The site considered here, on the CRISPR type III-B/RAMP module-associated protein Cmr5 from Alphaproteobacteria, posed a problem of mixed chemistry. Acidic and basic side chains stood close together on its helices, beside a loop bearing a methionine. A binder had to cover the nonpolar surface while accommodating charges of both signs.

The target sequence was: MSPRSLDQERARHALDQIRILEQRGTPGKYVSYVKALPAAILANGLGQALATELATQDAAHKKLVEQVTDWLRQAPSSPFSQCMTPKDLLESIFQSDQRAYVWAQAEAIAYIGWLKKLAVAFLDGPASENTKAAGDGG

The starting binder, a nanobody (VHH), was: EVQLVESGGGLVQTGDSLRLSCAASGSSLGSDLPAWFRQAPGKQRELVARVKEDGSANYADFAKVRFTISRDTAKQTVYLQMSSLRPEDTAVYYCAVKVDLEAYWGQGTQVTVSS

Co-folded model of the target and the binder:
Amino acid sequence: MSPRSLDQERARHALDQIRILEQRGTPGKYVSYVKALPAAILANGLGQALATELATQDAAHKKLVEQVTDWLRQAPSSPFSQCMTPKDLLESIFQSDQRAYVWAQAEAIAYIGWLKKLAVAFLDGPASENTKAAGDGG
Amino acid sequence: EVQLVESGGGLVQTGDSLRLSCAASGSSLGSDLPAWFRQAPGKQRELVARVKEDGSANYADFAKVRFTISRDTAKQTVYLQMSSLRPEDTAVYYCAVKVDLEAYWGQGTQVTVSS
């Protein structure tokens, strides 16, 4: 009868996402980008930070913005459940009132905190570090 | 081009069951991520159910017990099985598919639940 806490739900969603990357391959500098994203959100705000992630054609940035969008649209009591894509999310954030915007930013930071911790634990180990350091030239 | 056509909507009574279908073309339902949304008059469109990247289903709270999303990849069809319908389920139901960063939407099918 006791539901899981919101933080447990964030962690479970983040773990599922990290497990997919572990199984299917981690895009380039994904771990570096997930480590940097919380600070970018705090410095520039959620909307600008996500728009910056979308502006690149890099697979790692795309994956990260997709993961944040996926959580924000399905998080309990989310005002963004109508969103399907990161573009939908940005439009909704820019049109939202202050309460919804503050919720979205706080929620994104909390969720990305889990992505970061789990990415380091599962993707950034000694074997992962060797793979990351052995990148191909284009 | 991805095309989605919903069907199976209609007028039903409280407590009835209804199955919505969505015929998809130009999409691979084995790899592309289908979803159902609904929109009641005067309200925002909201998620009902979706298939996640790992293949499992995710449901809105109102749908968790009463609704089931499924797919038949041989028929390229997505289903929403709805049971124990209530008047508040009255809405236009939309099928959607996410392909990479793009969303494709059907035109919607009306479901009306009378008391």

Residues were numbered sequentially along each chain, not by an antibody scheme. All structures and binding effects came from computational models, and none was measured. Each mutant was compared with the template, the best design up to that point.

In the starting model, binder Ala35, Phe37, Ala96, Ala103 and Trp105 gathered around target Met84. Binder Leu101 lay against target Lys62, Glu66 and Pro86, while CDR2 reached target Ile20, Arg24, Asp70 and Arg73.

D54T replaced a CDR2 aspartate that rested against target Ile20. At first pass, the mutation was predicted to help binding greatly, and the mutant became the template. Thr54 lay against target Asp16. Removing a carboxylate from the vicinity of an acidic residue and a nonpolar one probably eased both repulsion and the cost of shedding water.

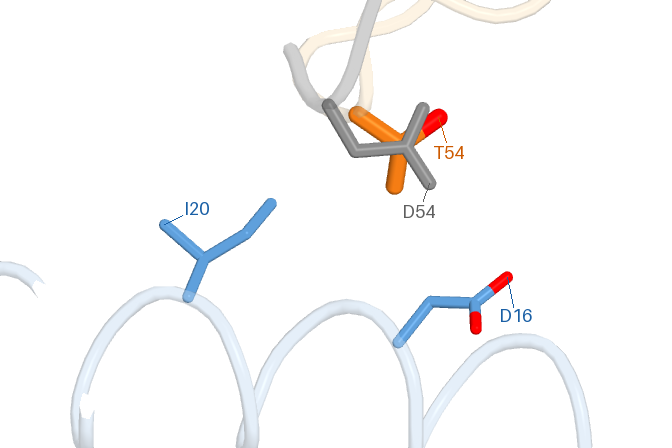
D54T is shown with target Asp16 and Ile20, with the old side chain in gray, the new one in orange and target residues in blue. The close-ups each come from a single predicted structure, whose polar contacts are dashed; the discussion ignores those that don't recur across predictions.

E53Y altered the neighboring glutamate, which touched target Ile20 and formed salt bridges with target Arg24 and Lys63. With this modification, predicted affinity fell sharply, and Glu53 was kept. The mutant could not be placed reliably on the target. A bulky, neutral ring was presumably a poor substitute for an acid facing basic residues.

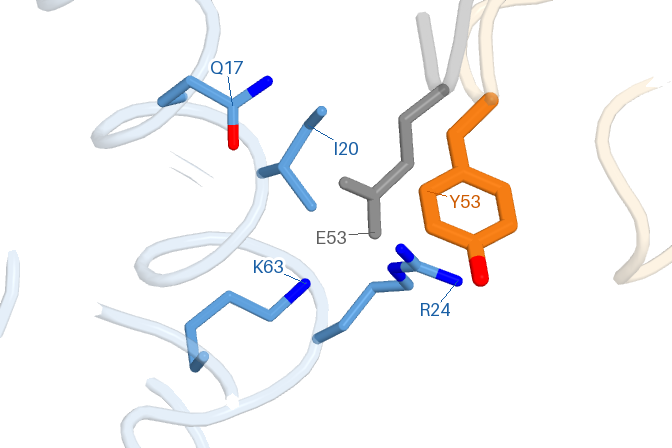
E53Y is shown overlaid on the template's pose, with target Gln17, Ile20, Arg24 and Lys63.

K52P changed a CDR2 lysine that only grazed target Gln74. According to the prediction, the binder became worse at holding the target, so Lys52 stayed. Pro52 also grazed Gln74, and binder Arg50 settled against that residue, but binder Asp100 lost its salt bridge with target Lys62. Proline's restricted backbone may have reshaped CDR2 and shifted the binder.

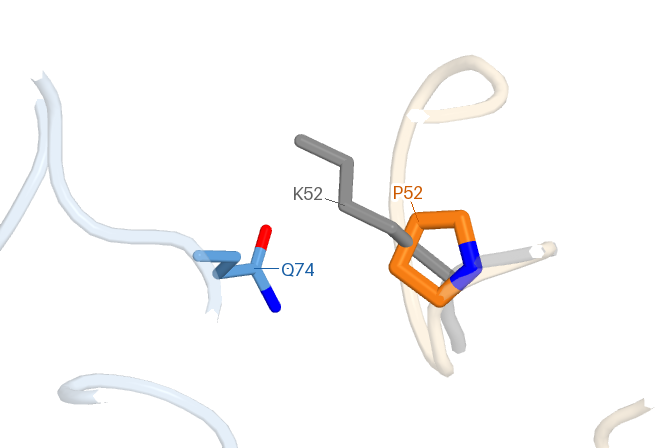
K52P is shown with target Gln74, with the old binder overlaid on the new pose.

S56T added a methyl group to a CDR2 serine that had no persistent contact with the target. This mutation was judged favorable for predicted binding and was carried forward. Thr56 made no persistent contact either, so the interface did not explain the gain. A branched side chain might have steadied the local backbone.

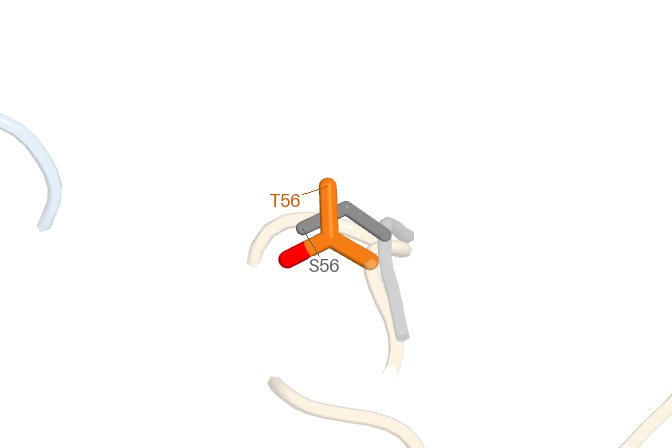
S56T is shown, with no target residue near enough to be drawn.

P34S+K98Y combined changes in CDR1 and CDR3. Binder Pro34 had no lasting target contact, whereas Lys98 formed a salt bridge with target Glu66 and lay against target Met84. Modeling suggested that the binder gained affinity, and both mutations entered the template. Ser34 remained out of contact, while Tyr98 hydrogen-bonded to Glu66 and packed against target Glu66, Met84, Thr85 and Pro86. Binder Leu33 joined the group around Met84, and binder Asp32 came close to the like-charged Glu66. Binder Arg50 exchanged its bonds to target Asp70 and Gln74 for a hydrogen bond to the backbone of target Ser81, and binder Glu53 left target Ile20. Tyrosine plausibly suited a spot that was both polar and nonpolar, although the contributions of the two mutations were not separated.

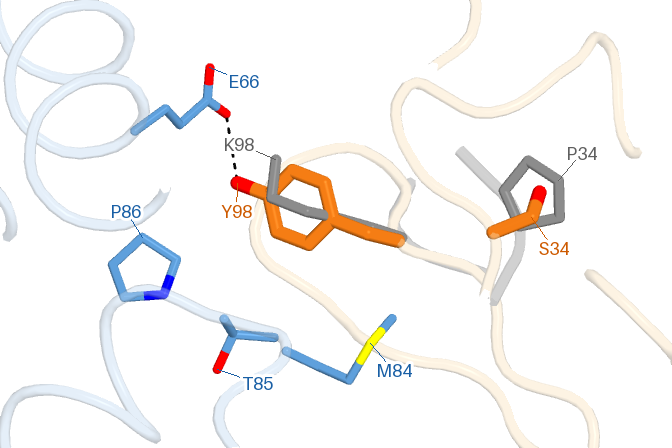
P34S+K98Y is shown with target Glu66, Met84, Thr85 and Pro86.

L101P replaced the CDR3 leucine that now lay against target Leu54, Lys62 and Pro86. In the model it appeared to hurt binding, and it was dropped. Pro101 merely brushed target Thr85. Binder Tyr98 lost its packing against target Glu66 and Met84, and binder Lys52 lost a hydrogen bond that it made to target His13 in the template. Proline probably lacked leucine's reach and also distorted the loop.

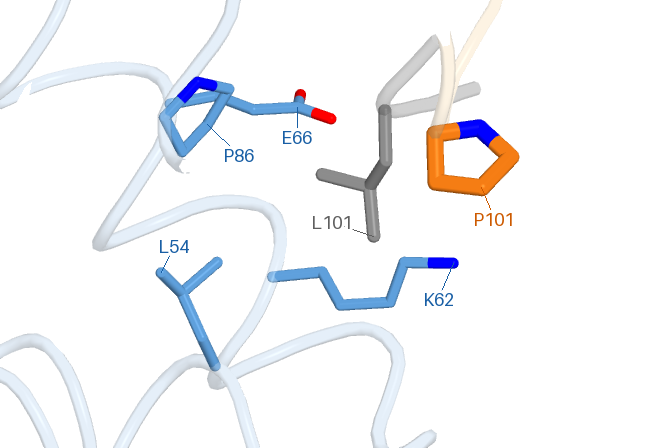
L101P is shown with target Leu54, Lys62, Glu66 and Pro86.

R50Y+Y98F changed binder Arg50, which lay against the like-charged target Arg73 and bonded to the target Ser81 backbone, together with Tyr98, which bridged target Glu66 and the Met84 loop. Computed affinity dropped steeply, and neither mutation was retained. Tyr50 packed against Arg73 and Met84, and binder Leu47 also reached Met84, but Phe98 kept only Met84 and Thr85. The hydrogen bonds to Ser81 and Glu66 were gone, along with packing by binder Phe37 on target Gln82 and by binder Ala96 on Met84. These losses apparently outweighed any relief of charge repulsion, though neither mutation could be blamed from this pair alone.

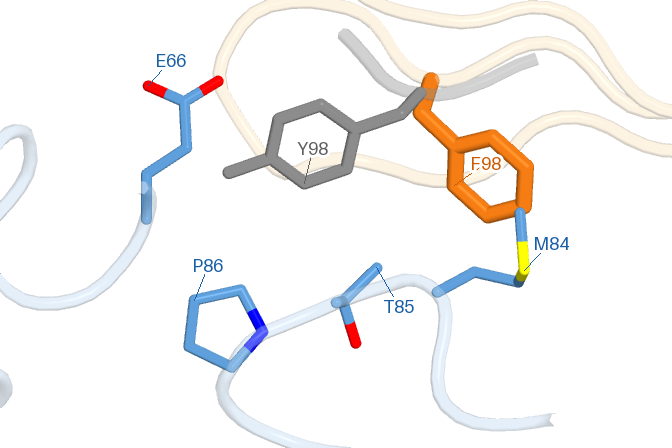
The Y98F mutation of this pair is shown with target Glu66, Met84, Thr85 and Pro86.

D100W substituted tryptophan for the CDR3 aspartate that formed a salt bridge with target Lys62. The prediction made the binder much worse at holding the target, and the template stood. Trp100 scarcely reached Lys62. Binder Arg50 gained a hydrogen bond to the target Cys83 backbone, but binder Phe37 lost target Gln82 and binder Trp105 lost target Met84. The ring seemingly sacrificed an ion pair and disturbed the framework contacts without finding a surface of its own.

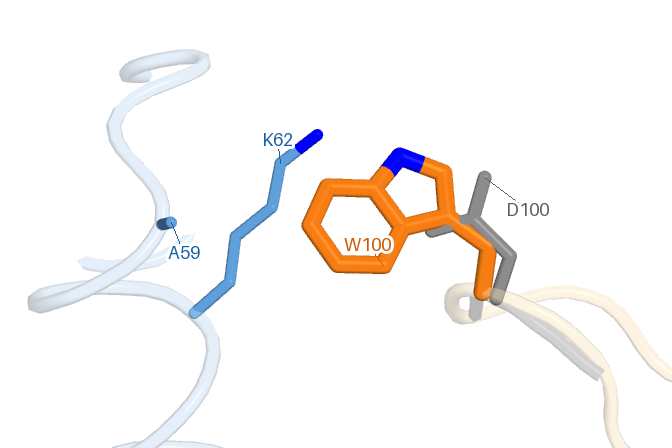
D100W is shown with target Ala59 and Lys62.

Y98A+A103L redistributed bulk within CDR3, where Tyr98 spanned target Glu66, Met84, Thr85 and Pro86, and Ala103 lightly touched Met84 and Thr85. The pair was judged unfavorable for predicted binding and was set aside. Leu103 packed against Met84 and Thr85, while Ala98 only skimmed them and had no bond to Glu66. Binder Phe37, Lys52 and Ala96 lost contact with target Gln82, His13 and Met84, respectively. Leucine may have filled part of the vacated space, but it could offer no hydrogen bond.

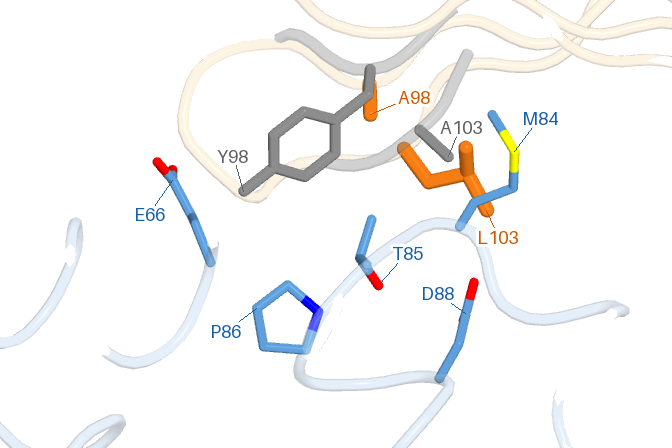
Y98A+A103L is shown with target Glu66, Met84, Thr85, Pro86 and Asp88.

L101K put a positive charge in place of the leucine lying on target Leu54, Lys62 and Pro86. Modeling suggested a large loss of affinity, and Leu101 was kept. No dependable binding arrangement emerged. Although target Glu66 was nearby, lysine would probably have been poorly received beside Lys62 and a nonpolar patch.

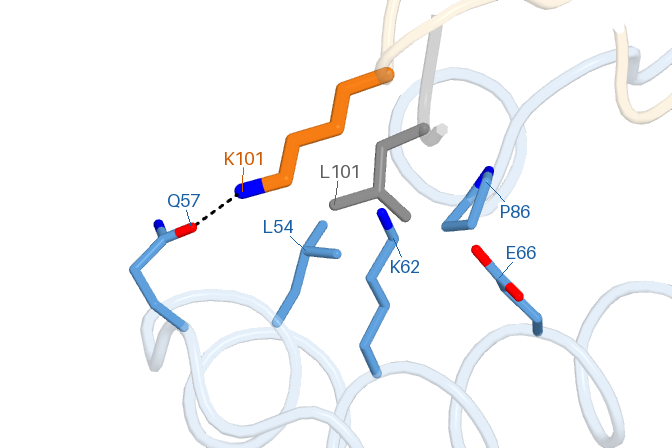
L101K is shown with target Leu54, Gln57, Lys62, Glu66 and Pro86.

A103M lengthened the CDR3 alanine that sat at the edge of target Met84 and Thr85. The model indicated severe harm to binding, and the template was unchanged. Met103 packed against both residues, but binder Phe37, Lys52 and Ala96 again lost target Gln82, His13 and Met84. The added bulk may have propped the two surfaces apart.

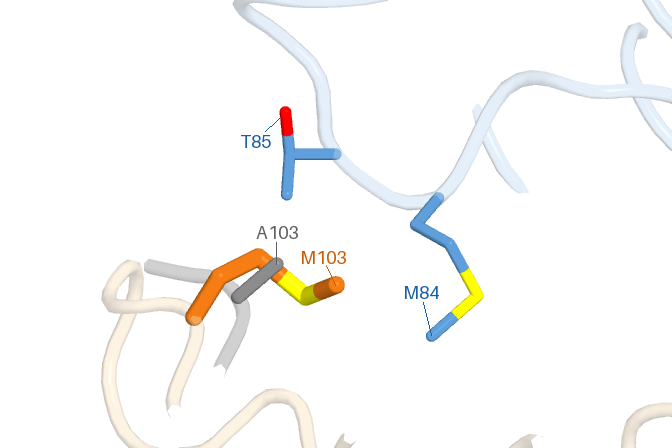
A103M is shown with target Met84 and Thr85.

T54S+Y98F removed a methyl group from binder Thr54, by then in only glancing contact with target Ile20 and Arg24, and the hydroxyl from Tyr98, which bonded to target Glu66. Predicted affinity fell by a wide margin, and both mutations were discarded. Ser54 made no stable contact. Phe98 packed against target Glu66, Thr85 and Pro86 but lost Met84 and the hydrogen bond. Binder Ala96 also left Met84, and binder Leu101 left target Leu54. This suggested a looser CDR3, while the effect of T54S remained unresolved.

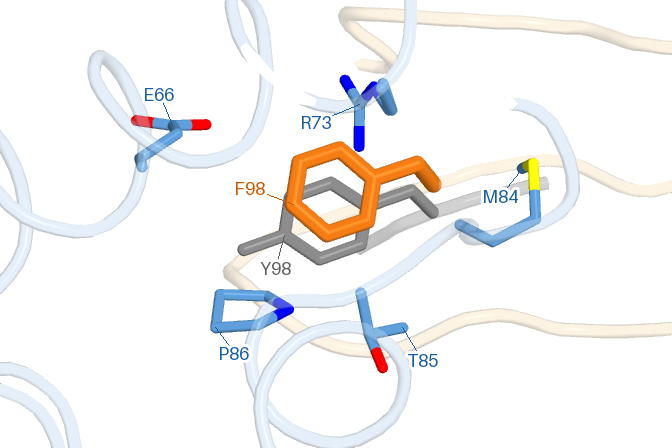
The Y98F mutation of this pair is shown with target Glu66, Arg73, Met84, Thr85 and Pro86.

A96Y introduced an aromatic ring at the base of CDR3, where alanine lay against target Met84. According to the prediction, the binder held the target far less well, so Ala96 remained. The modeling did not settle on a credible complex. Tyrosine probably crowded the space occupied by the target's methionine.

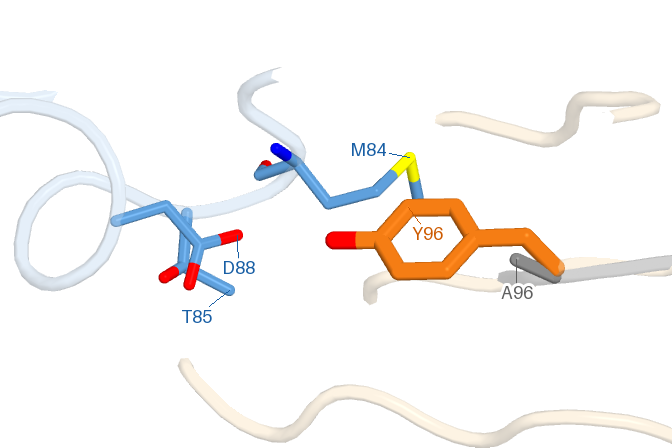
A96Y is shown overlaid on the template's pose, with target Met84, Thr85 and Asp88.

L33K exchanged a CDR1 leucine, also in contact with target Met84, for lysine. It was judged strongly unfavorable for predicted binding and was not adopted. Lys33 formed a salt bridge with target Asp70 but came close to target Arg73. Binder Asp32 moved away from target Glu66, and binder Lys52 lost both its own salt bridge with Asp70 and its bond to target His13. The new ion pair thus seemed only to replace an existing one, at the expense of nonpolar packing.

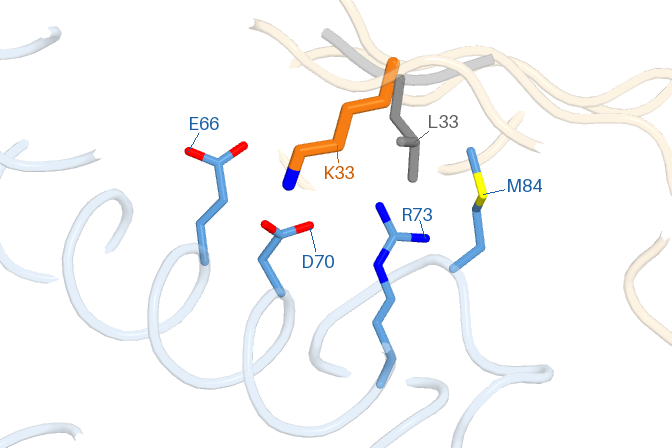
L33K is shown with target Glu66, Asp70, Arg73 and Met84.

E102S shortened a CDR3 glutamate that made marginal contact with target Thr85. Modeling suggested that the binder roughly retained its affinity, and the template was left as it was. Ser102 touched Thr85 just as lightly. Glu102 had paired with target Lys87 in the starting design but no longer did so in the template, which probably made its charge dispensable.

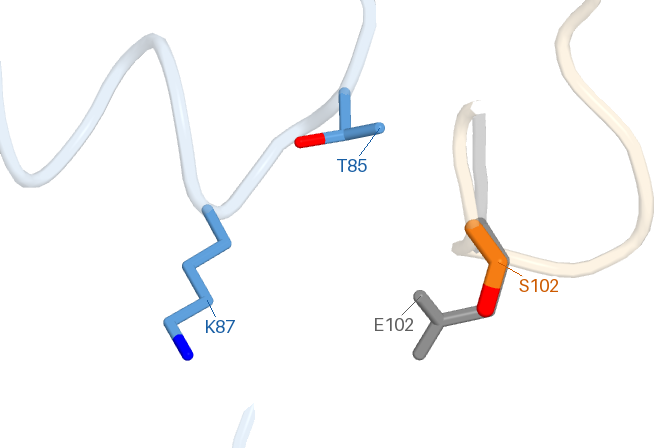
E102S is shown with target Thr85 and Lys87.

D100G removed the side chain that paired with target Lys62. This was predicted to hurt binding, and Asp100 was retained. Gly100 had no consistent target contact, and binder Leu101 slipped off target Leu54. Because both a smaller and a larger neutral residue had fared worse than aspartate, the salt bridge itself appeared to matter.

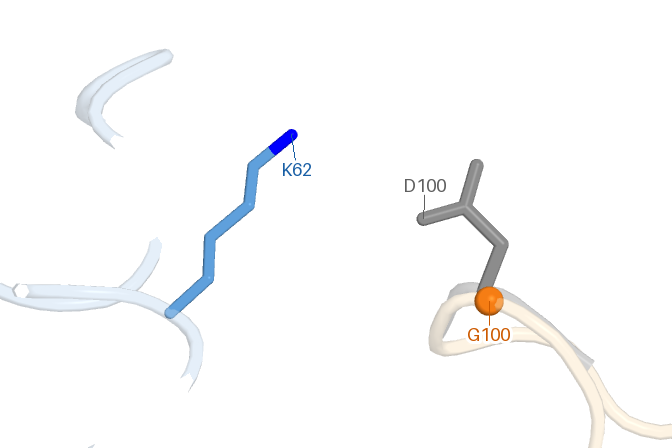
D100G is shown with target Lys62.

Y98F, taken alone, deleted the hydroxyl of the tyrosine that bonded to target Glu66 and lay along the Met84 loop. Computed affinity fell sharply, and Tyr98 stayed. Phe98 still packed against target Met84, Thr85 and Pro86 but lost Glu66, while binder Ala96 lost Met84 and binder Leu101 lost target Leu54. The hydroxyl probably anchored CDR3, and its removal could have accounted for both earlier pairs containing Y98F. Y98A+A103L also lacked it yet suffered less, perhaps because a small residue at 98 and a large one at 103 partly compensated for each other.

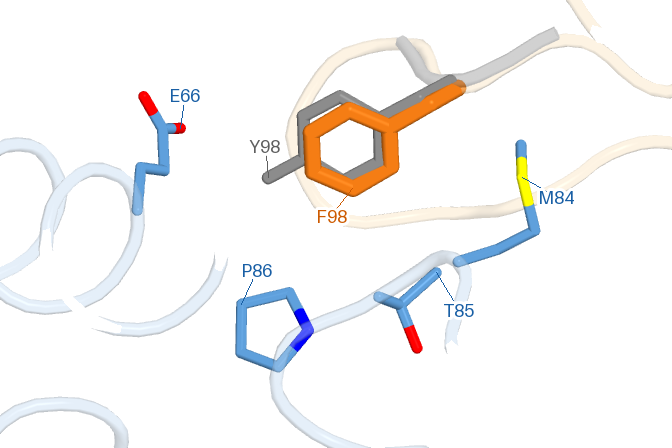
Y98F is shown with target Glu66, Met84, Thr85 and Pro86.

A103V added a branched side chain where alanine just reached target Met84 and Thr85. The prediction left the binder far worse at holding the target, and the mutation was rejected. Val103 packed against Thr85, but binder Ala96 and Tyr98 lost Met84, and binder Lys52 lost target His13. With Tyr98 present, even this modest enlargement seemed to unseat the interface.

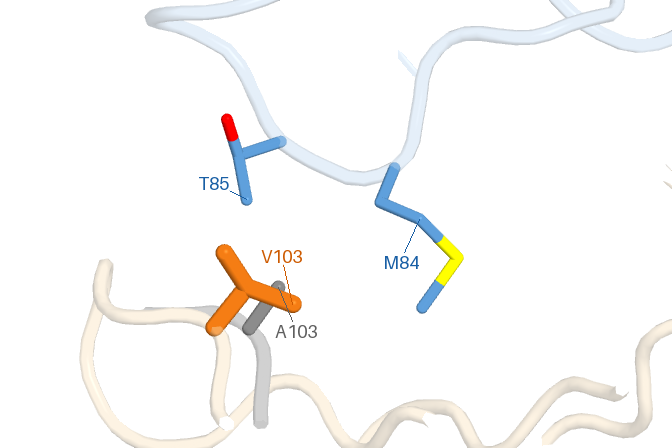
A103V is shown with target Met84 and Thr85.

The best design overall carried P34S+D54T+S56T+K98Y. It had a confidently modeled interface and was predicted to bind far better than the starting nanobody.

Its sequence was: EVQLVESGGGLVQTGDSLRLSCAASGSSLGSDLSAWFRQAPGKQRELVARVKETGTANYADFAKVRFTISRDTAKQTVYLQMSSLRPEDTAVYYCAVYVDLEAYWGQGTQVTVSS

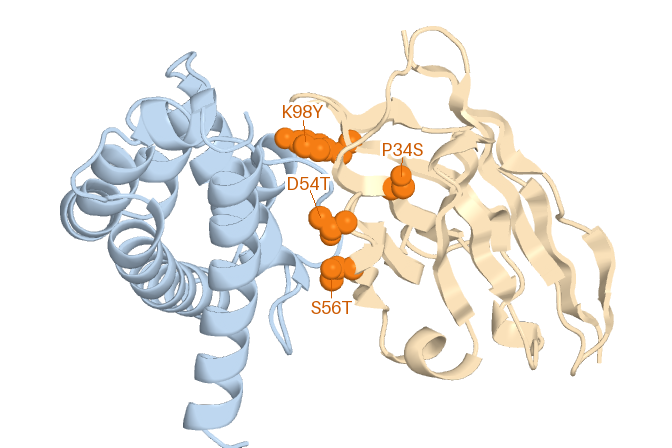
The whole final complex is shown with the target in pale blue, the binder in pale orange and the side chains that differ from the start as orange spheres.

Taken together, the predictions favored a close nonpolar fit around target Met84, supplied by binder Leu33, Ala35, Phe37, Ala96, Tyr98 and Trp105, although Ala35, Phe37 and Trp105 were never varied. Position 98 was best served by tyrosine, with a ring for the target loop and a hydroxyl for target Glu66. Position 101 called for leucine against target Leu54, Lys62 and Pro86, and positions 96 and 103 for small side chains.

Around this core, the models favored acids at binder positions 53 and 100, facing target Arg24 and Lys62, and retention of Lys52, which reached target His13, Asp70 and Gln74. Threonine was preferred to aspartate at 54 and to serine at 56, while position 102 tolerated serine. The changes to avoid, on these predictions, were added bulk beside Met84, lysine in place of either interface leucine, proline at 52 or 101, and loss of the Tyr98 hydroxyl or of the paired acids.